# A minibinder interface on an SIS domain-containing protein

Target, an SIS domain-containing protein from an Alphaproteobacteria bacterium, possibly a single domain of it: MLREVADRSILGIEDLKRNVDAGALHQAIQMLDQARSIHVVGYRPASWVAAYLFYGLTQLGCRCFRIDLPADAAQRHIALLETEDLLVAVCLSDDDDSAVRVASAARKRRIPVLAFAHSADHPLAVASDLFISFPEYPERRLQPWAPHITFAQALLAALEARRAERS

Starting binder, 83 residues: GLSQSKIDRLSIAFGALADSFASMYAEAEEDGDASDEFEDLYEDFEDHFEAFEDAYENGTVTDDQVENLIEAATALKEYLMNN

Structure prediction before any mutation:
């Protein structure tokens, strides 16, 4: 079982490497670096990827907050944001309407939205200023998450390098 | 294929998008900033959204309708980002 899971994780990481949009990735790093404060939202199963991003951004010294409230309550959090702030929305399910509702609320107030979802066909991509595609594994009850964490770690490492160049 | 659960959630998500676009369009009209291009894109989105809502009520939503609605919504979003 371990060998089979490892092989699938390696294939997912190789797919990520092949399909990454370098231009979009550079723009995402710019949005993160320029934000006054970064607010991260993700609902199950995306919640732990959102938590990892929050942890990593905090370790880099970013002013970062995690929205850990249902979509209806999260609107009060969004109401405190301004155009210099950034919403980061992570959605790893086709039926995550909660992330779309929070992102749409941010868009109404002209808060920049960076989104991570499976494809451009997801409504979250419409509710975002920049969208980055995550791998999808729809046939598995327990999704292999190594590619998603690898991507998140690459994003954090690139942000760290960009900020070090400015010092 | 689209399951009924996915269609139900898409209806909620598209409703949130539609509310956001309607709010932005109404603000632009009030401020005198609603260009002919904005109006055309907004009406195209609204036409696709109404067709989706009708299909949703009748239990006849298709993959093509969802794709067309996303395409119309994306065109409107891209206009708003560049203007």
């Amino acid at each position: 079982m371990l060998r089979e899971v490892a092989d699938r994780s390696i294939l997912g990481i190789e797919d990520l490497k092949r399909n990454v949009d370098a231009g979009a990735l550079h723009q995402a790093i710019q949005m993160l670096d320029q934000a006054r404060s970064i607010h991260v939202v993700g609902y199950r199963p995306a919640s732990w990827v959102a938590a990892y991003l929050f942890y990593g951004l905090t370790q880099l010294g970013c002013r970062c907050f995690r929205i850990d409230l249902p979509a209806d309550a999260a609107q009060r959090h969004i109401a405190l944001l301004e155009t210099e702030d950034l919403l980061v929305a992570v959605c790893l399910s086709d039926d995550d309407d909660s992330a779309v509702r929070v992102a749409s609320a941010a868009r109404k107030r002209r808060i920049p939205v960076l989104a991570f979802a499976h494809s451009a066909d997801h409504p979250l991509a419409v509710a975002s200023d920049l969208f980055i595609s995550f791998p999808e594994y729809p046939e598995r009850r327990l999704q292999p998450w190594a590619p998603h964490i690898t991507f998140a770690q690459a994003l954090l490492a690139a942000l760290e390098a960009r900020r070090a160049e400015r010092s | 294929g689209l399951s009924q659960s996915k269609i139900d959630r898409l209806s909620i998500a598209f409703g949130a998008l539609a509310d956001s676009f309607a709010s932005m369009y109404a603000e632009a009209e009030e401020d005198g900033d609603a260009s002919d291009e904005f109006e055309d894109l907004y009406e195209d989105f609204e036409d696709h959204f109404e067709a989706f809502e009708d299909a949703y009520e009748n239990g006849t939503v298709t993959d093509d309708q969802v794709e067309n609605l996303i395409e119309a919504a994306t065109a409107l979003k891209e206009y708003l980002m560049n203007n």

The site combined a hydrophobic patch around target Pro123 and Val126 with charged neighbours, including target Asp94, Asp97, Asp121 and Lys108. Binder helix 1 supplied most of the starting contacts, and helix 3 the rest. All structures and binding effects here were computed, so they are plausible estimates rather than measurements.

Each mutant was made from, and compared with, the best design so far, called the template. Residues belong to the binder unless marked as the target's.

## The middle of helix 1

Leu10Pro was classed as strongly affinity-reducing in the prediction. Leu10 had rested against target Pro123, whereas proline only grazed it and target Asp94. The binder shifted, and Lys6 lost its salt bridge to target Asp94. Proline lacks a backbone amide hydrogen and may also have distorted the helix.

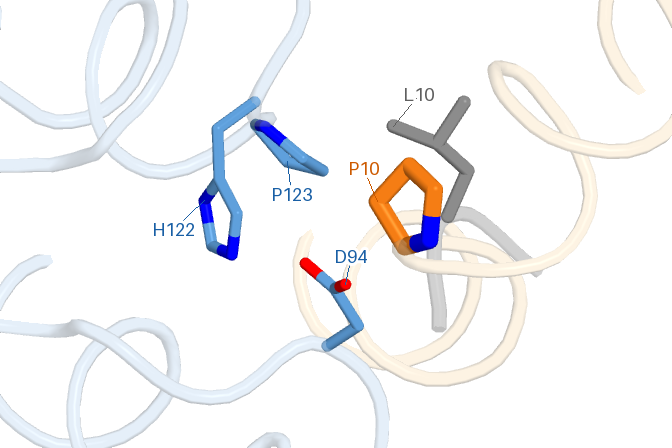
Leu10Pro near target Asp94, His122 and Pro123, with the old binder laid onto the new pose, the old side chain gray, the new one orange and target residues blue. Dashes in these pictures mark polar contacts in a single prediction; a bond that most other predictions lack is treated as absent in the text.

Under Leu17Gln, predicted affinity rose sharply, and this mutant became the template. Leucine had lain against target Val100, Pro123, Val126 and Ala127, while glutamine hydrogen-bonded to the backbone of target Val126. The binder shifted, moving the Lys6 salt bridge from target Asp94 to Asp121. The amide probably helped by pairing with a backbone group that leucine could only cover.

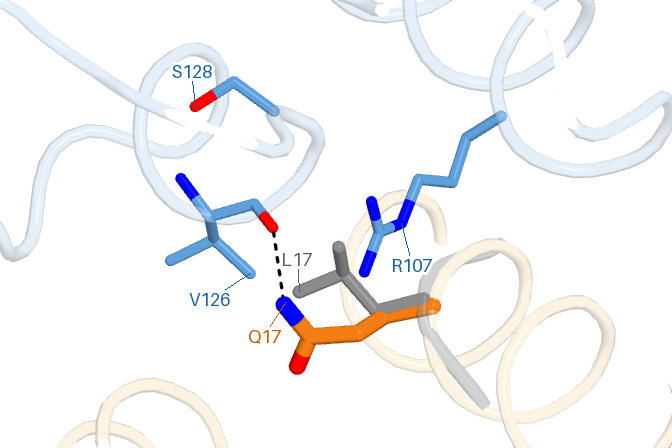
Leu17Gln near target Arg107, Val126 and Ser128, with the old binder laid onto the new pose.

Phe14Leu with Met24Glu, both in helix 1, seemed to hurt modelled binding. Leu14 still met target Val126, and Glu24 added a salt bridge to target Arg110, but Ser23 lost its hydrogen bond to that arginine. Either this exchange or the smaller side chain at 14 could have been responsible.

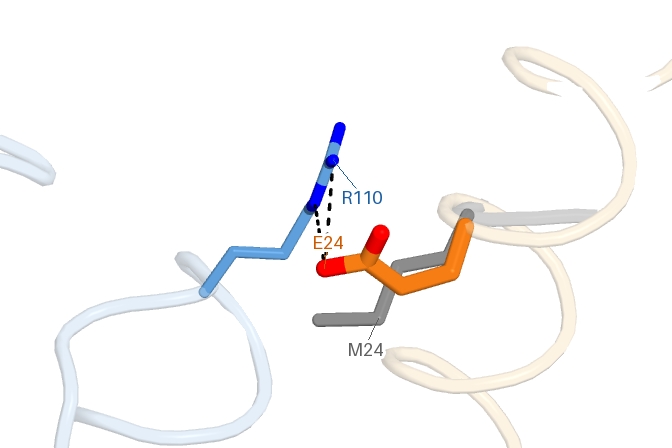
Met24Glu beside target Arg110.

Asp19Glu was predicted to leave the binder about as potent as the template and was not kept. Aspartate had scarcely reached target Lys108, while the longer glutamate formed a salt bridge with it. Water may have screened that attraction, and Met81 also lost contact with target Met31.

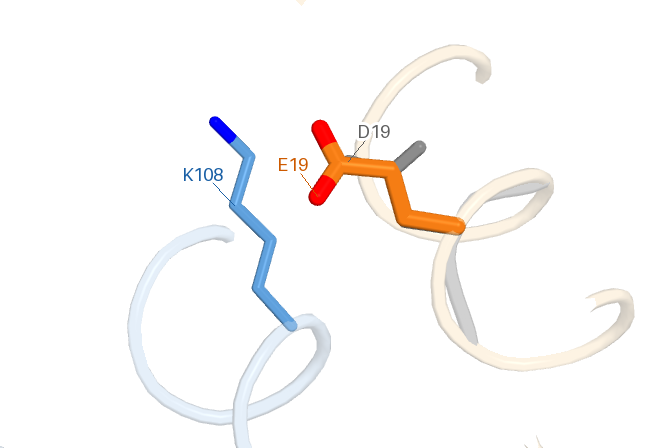
Asp19Glu beside target Lys108.

## The face formed by helices 1 and 3

The combination of Ile12Lys, Phe14Met, Ile70Arg and Asn82Ser was computed to be strongly affinity-reducing, and the binder could not be placed reliably. Ile12 and Asn82 had been marginal contacts, but Phe14 and helix 3's Ile70 had both covered target Val126. A charged arginine may have suited that hydrophobic spot poorly, though its effect was not isolated.

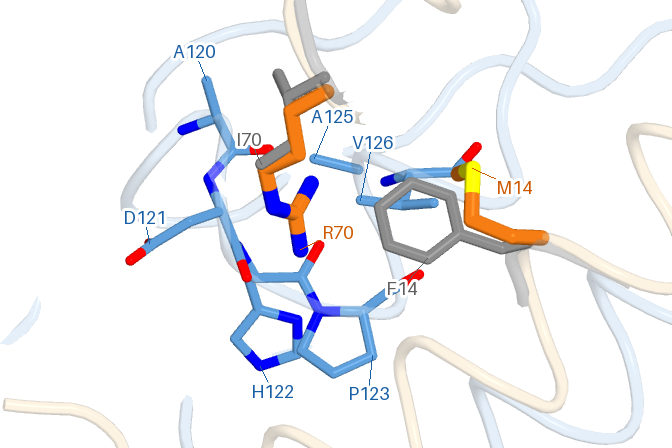
Ile70Arg and Phe14Met laid onto the template's pose, near target Ala120, Asp121, Pro123 and Val126.

With Lys6Ala, early in helix 1, expected affinity fell steeply, and no dependable binding position emerged. Alanine had neither the reach nor the charge to pair with target Asp121, suggesting that the lysine's salt bridge anchored this end of the helix.

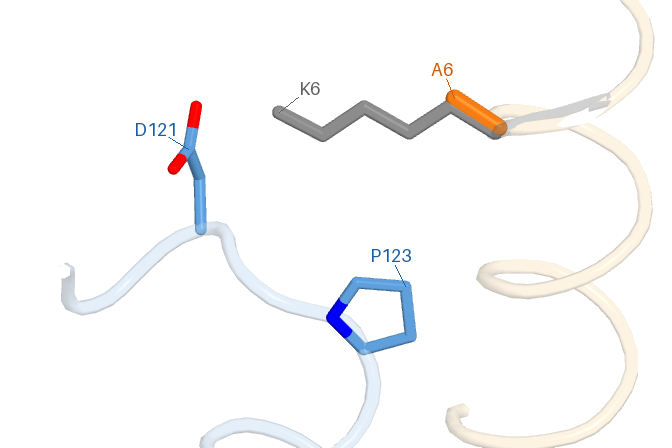
Lys6Ala laid onto the template's pose, near target Asp121 and Pro123.

Arg9Ile, Ala13Arg, Gln17Asn and Ser20Val together appeared very harmful to predicted binding, leaving the binder's placement uncertain. Ala13 had nestled against target Pro123, Val126 and Ala127, where arginine might not fit. The shorter Asn17 might also have fallen short of the target backbone.

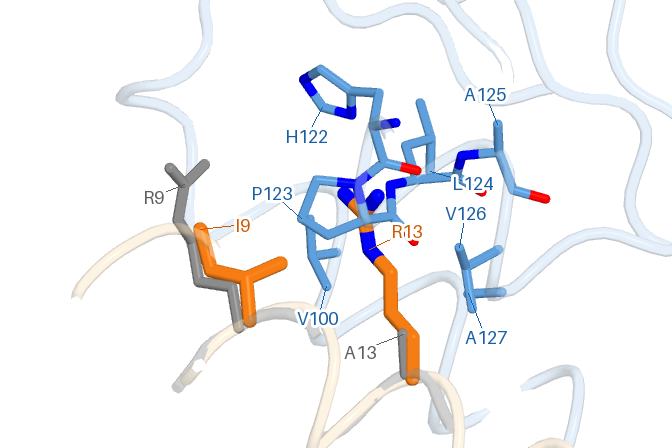
Ala13Arg and Arg9Ile laid onto the template's pose, near target Val100, Pro123, Val126 and Ala127.

Arg9Phe, Ala13Arg, Phe21Val and Lys77Gln rendered the modelled binder far less potent. Lys77 in helix 3 had hydrogen-bonded to the backbone of target Ala125, Val126 and Ser128. The binder now lay elsewhere, with Gln77 by target Phe65, Arg66 and His77, and Arg13 paired with target Asp68. Losing the lysine or crowding position 13 may have disfavored the original site.

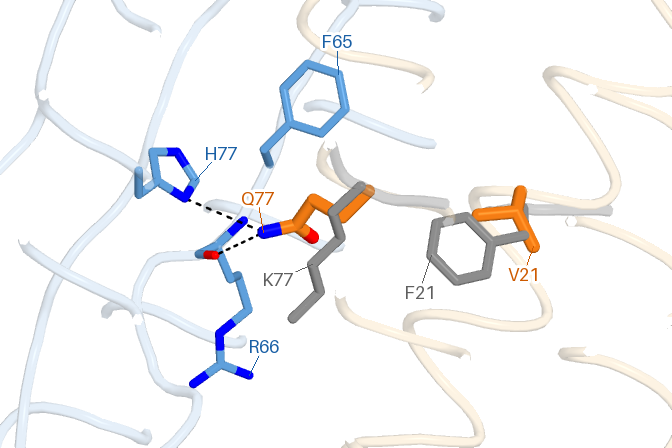
Lys77Gln and Phe21Val with target Phe65, Arg66 and His77, the old binder laid onto the new pose.

Lys6Gln with Phe14Tyr fell into the strongly affinity-reducing class of predictions, with no trustworthy placement. Neutral glutamine could not replace the salt bridge to target Asp121, consistent with Lys6Ala, although adding a hydroxyl near target Val126 may also have mattered.

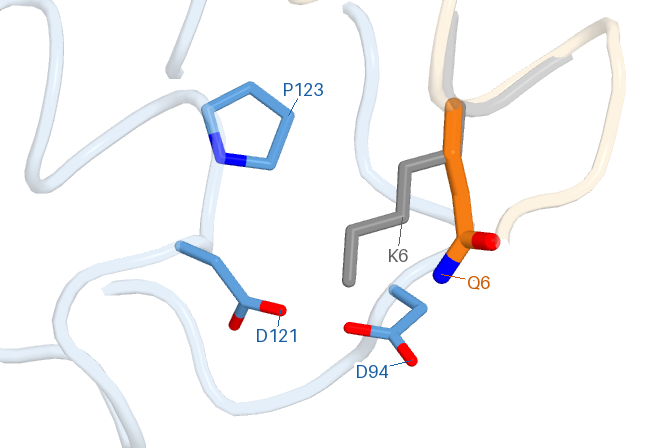
Lys6Gln laid onto the template's pose, near target Asp94, Asp121 and Pro123.

## The N-terminal loop and the rim

Under Leu2Tyr and Ser20Ala, computed affinity went up, and both entered the template. Leu2, in the loop, had made no lasting contact, whereas tyrosine leaned on target Asp121 and hydrogen-bonded to it. Ala20 kept serine's contact with target Arg107 and may have steadied helix 1, while Gln17 gained contact with target Ala127. Either substitution could have supplied the benefit.

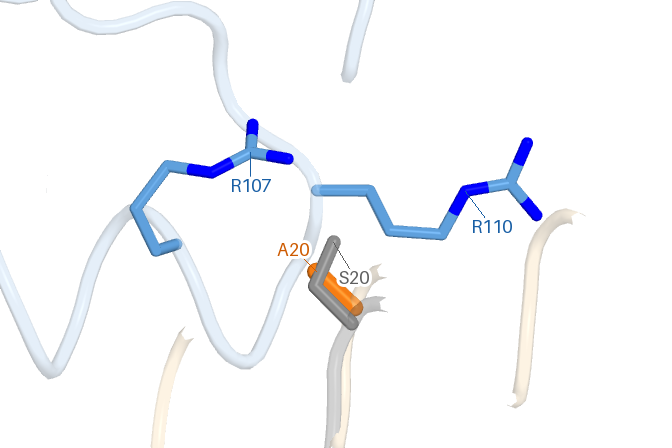
Ser20Ala near target Arg107 and Arg110.

Arg9Ser, Gly15Glu, Asp19Glu and Met81Phe jointly seemed to help predicted binding, and all were carried forward. Phe81 extended a helix 3 contact from target Gln27 to Gln30 and Met31 as well. Ser9 kept target Pro123 but gave up target Asp95 and Asp97. Glu19 reached target Lys108, and Glu15 had no steady partner. Broader packing at 81 or a firmer helix without glycine could explain the gain.

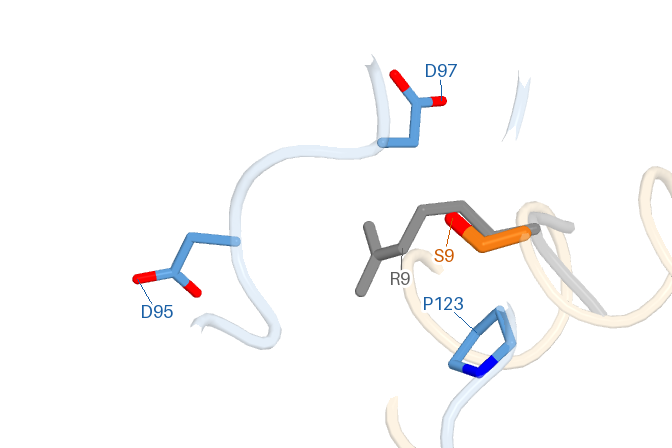
Arg9Ser near target Asp95, Asp97 and Pro123.

## The centre of the interface and its flanks

Gln17Tyr was expected to make the binder far less potent. Glutamine had hydrogen-bonded to target Arg107 and the backbone of target Val126 and Ser128. Tyrosine packed broadly and bonded to the backbone of target Ser128 and Asp129 instead. Ala13, Lys77 and Phe81 lost contact with target Pro123, Asp129 and Met31, respectively, suggesting that the ring disturbed the surrounding fit.

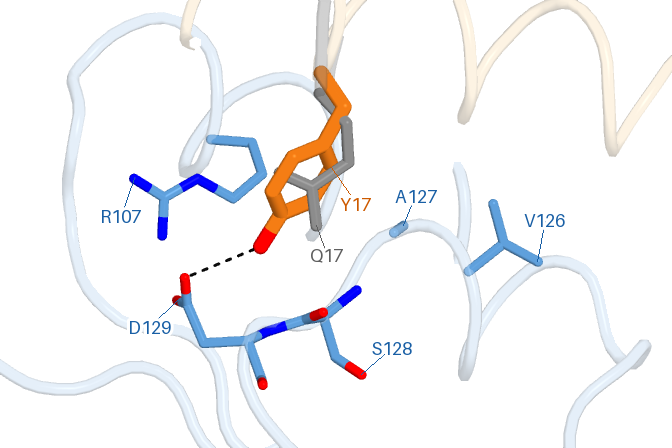
Gln17Tyr among target Arg107, Val126, Ala127, Ser128 and Asp129.

Lys6Ile, Ile12Gln, Ala16Gly and Gln17Phe were together predicted to be strongly affinity-reducing, and the binding position was unresolved. Ile6 and Phe17 could not make the polar bonds of their predecessors. Glycine also removed the methyl group that had touched target Ser104 and Lys108.

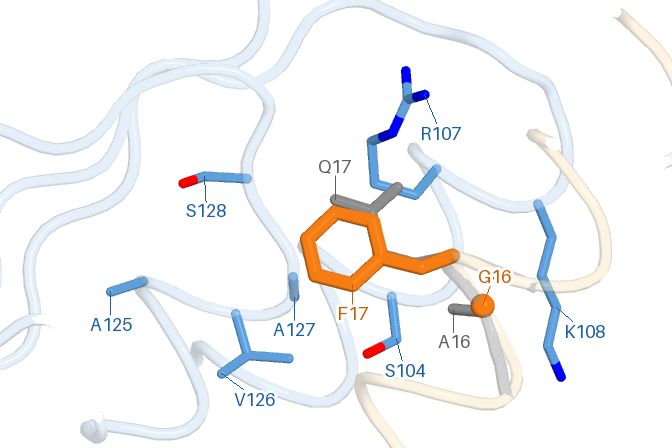
Gln17Phe and Ala16Gly laid onto the template's pose, near target Ser104, Arg107, Lys108, Val126 and Ser128.

Under Ile12Phe, modelled affinity held roughly steady, and the template stayed. Isoleucine had skimmed target Asp97 and Ser104, while the ring settled against target Arg101 and Ser104. Packing lost by Lys6, Gln17 and Ile70 may have offset this gain.

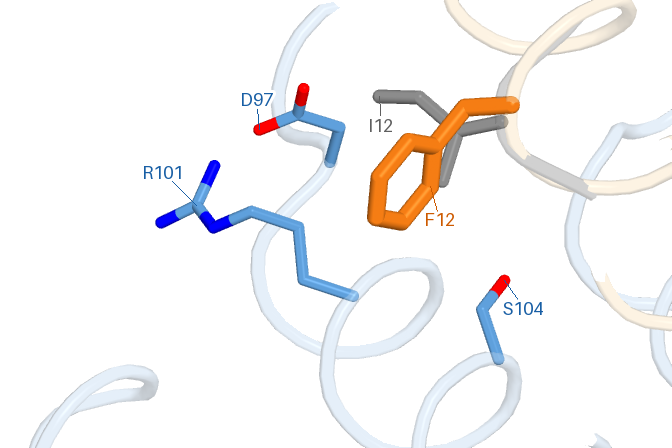
Ile12Phe near target Asp97, Arg101 and Ser104.

Glu19Asp with Phe81Tyr seemed to matter little for computed binding and was not adopted. Asp19 still touched target Lys108. Tyr81 stayed against target Gln27 and traded packing with target Gln30 and Met31 for a hydrogen bond to that Gln30, apparently an even exchange.

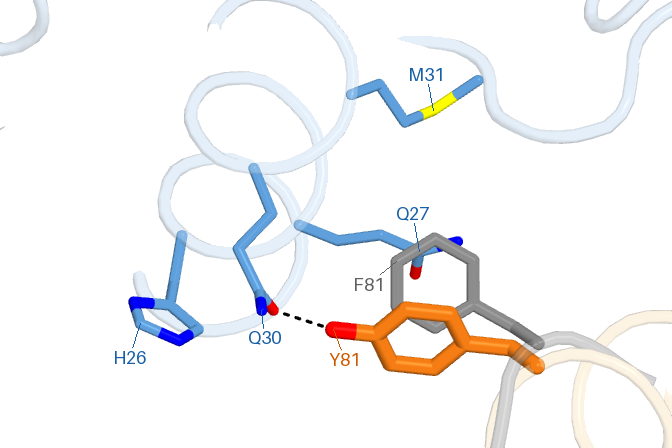
Phe81Tyr near target His26, Gln27, Gln30 and Met31.

## Around target Pro123

Ser9Gln with Leu10Ile left the binder far less potent in the prediction, without a reliable placement. Both original residues had contacted target Pro123. Length at 9 seemed an unlikely cause, since arginine had fitted earlier. Beta-branched isoleucine may have fitted poorly at 10, but the contacts did not settle this.

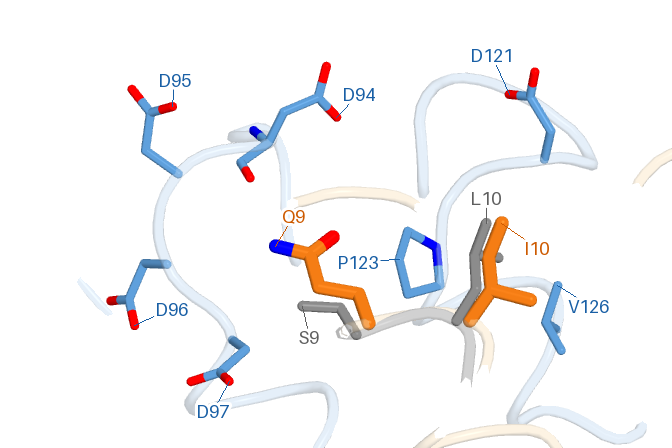
Leu10Ile and Ser9Gln laid onto the template's pose, near target Asp94, Asp97, Asp121, Pro123 and Val126.

For Lys6Val, Leu10Phe, Ala16Gln and Glu19Asp, the predicted class was strongly affinity-reducing. The binder relocated, bringing Phe10 against target Leu69, Pro70 and Ala73 and leaving Val6 and Asp19 without steady partners. Losing the salt bridge to target Asp121 plausibly contributed, as might added bulk at 10 and 16.

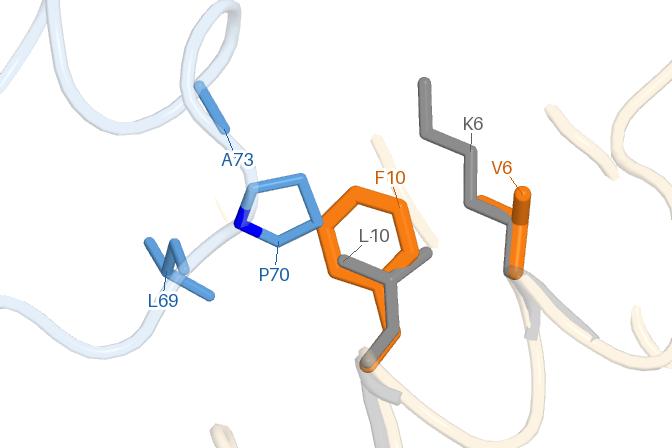
Leu10Phe and Lys6Val with target Leu69, Pro70 and Ala73, the old binder laid onto the new pose.

## The whole interface

The best design carried Leu2Tyr, Arg9Ser, Gly15Glu, Leu17Gln, Asp19Glu, Ser20Ala and Met81Phe. It was predicted to bind far better than the starting binder, with a confidently modelled interface.

Its sequence: GYSQSKIDSLSIAFEAQAEAFASMYAEAEEDGDASDEFEDLYEDFEDHFEAFEDAYENGTVTDDQVENLIEAATALKEYLFNN

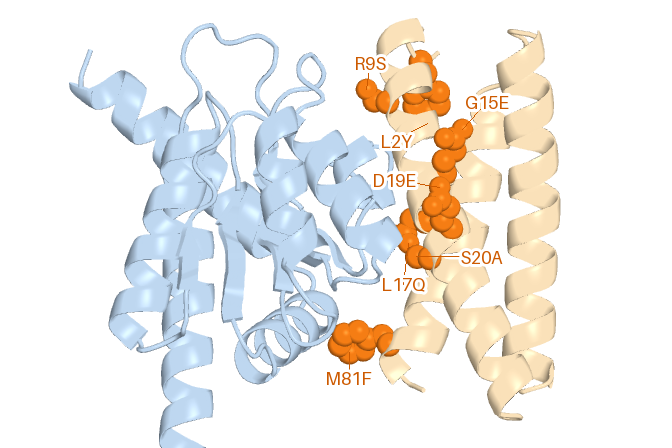
The final complex, with the target pale blue, the binder pale orange and side chains that differ from the start as orange spheres.

The predictions favored glutamine at 17, bonding to target Arg107 and the backbone around target Val126, and lysine at 6, paired with target Asp121. Leu10, Ala13, Phe14 and Ile70 covered the hydrophobic patch, and Lys77 held the adjacent target backbone, though most of these were changed only in combinations. Tyr2 with Ala20, and the set containing Phe81, were likewise favored only as groups. Extra contacts at 12 and 19 made little difference alone.

The predictions disfavored proline at 10, leucine or an aromatic ring at 17, and every mutant that replaced Lys6. With less certainty about the cause, they also disfavored combinations that enlarged Ala13 or replaced Leu10, Phe14, Ile70 or Lys77.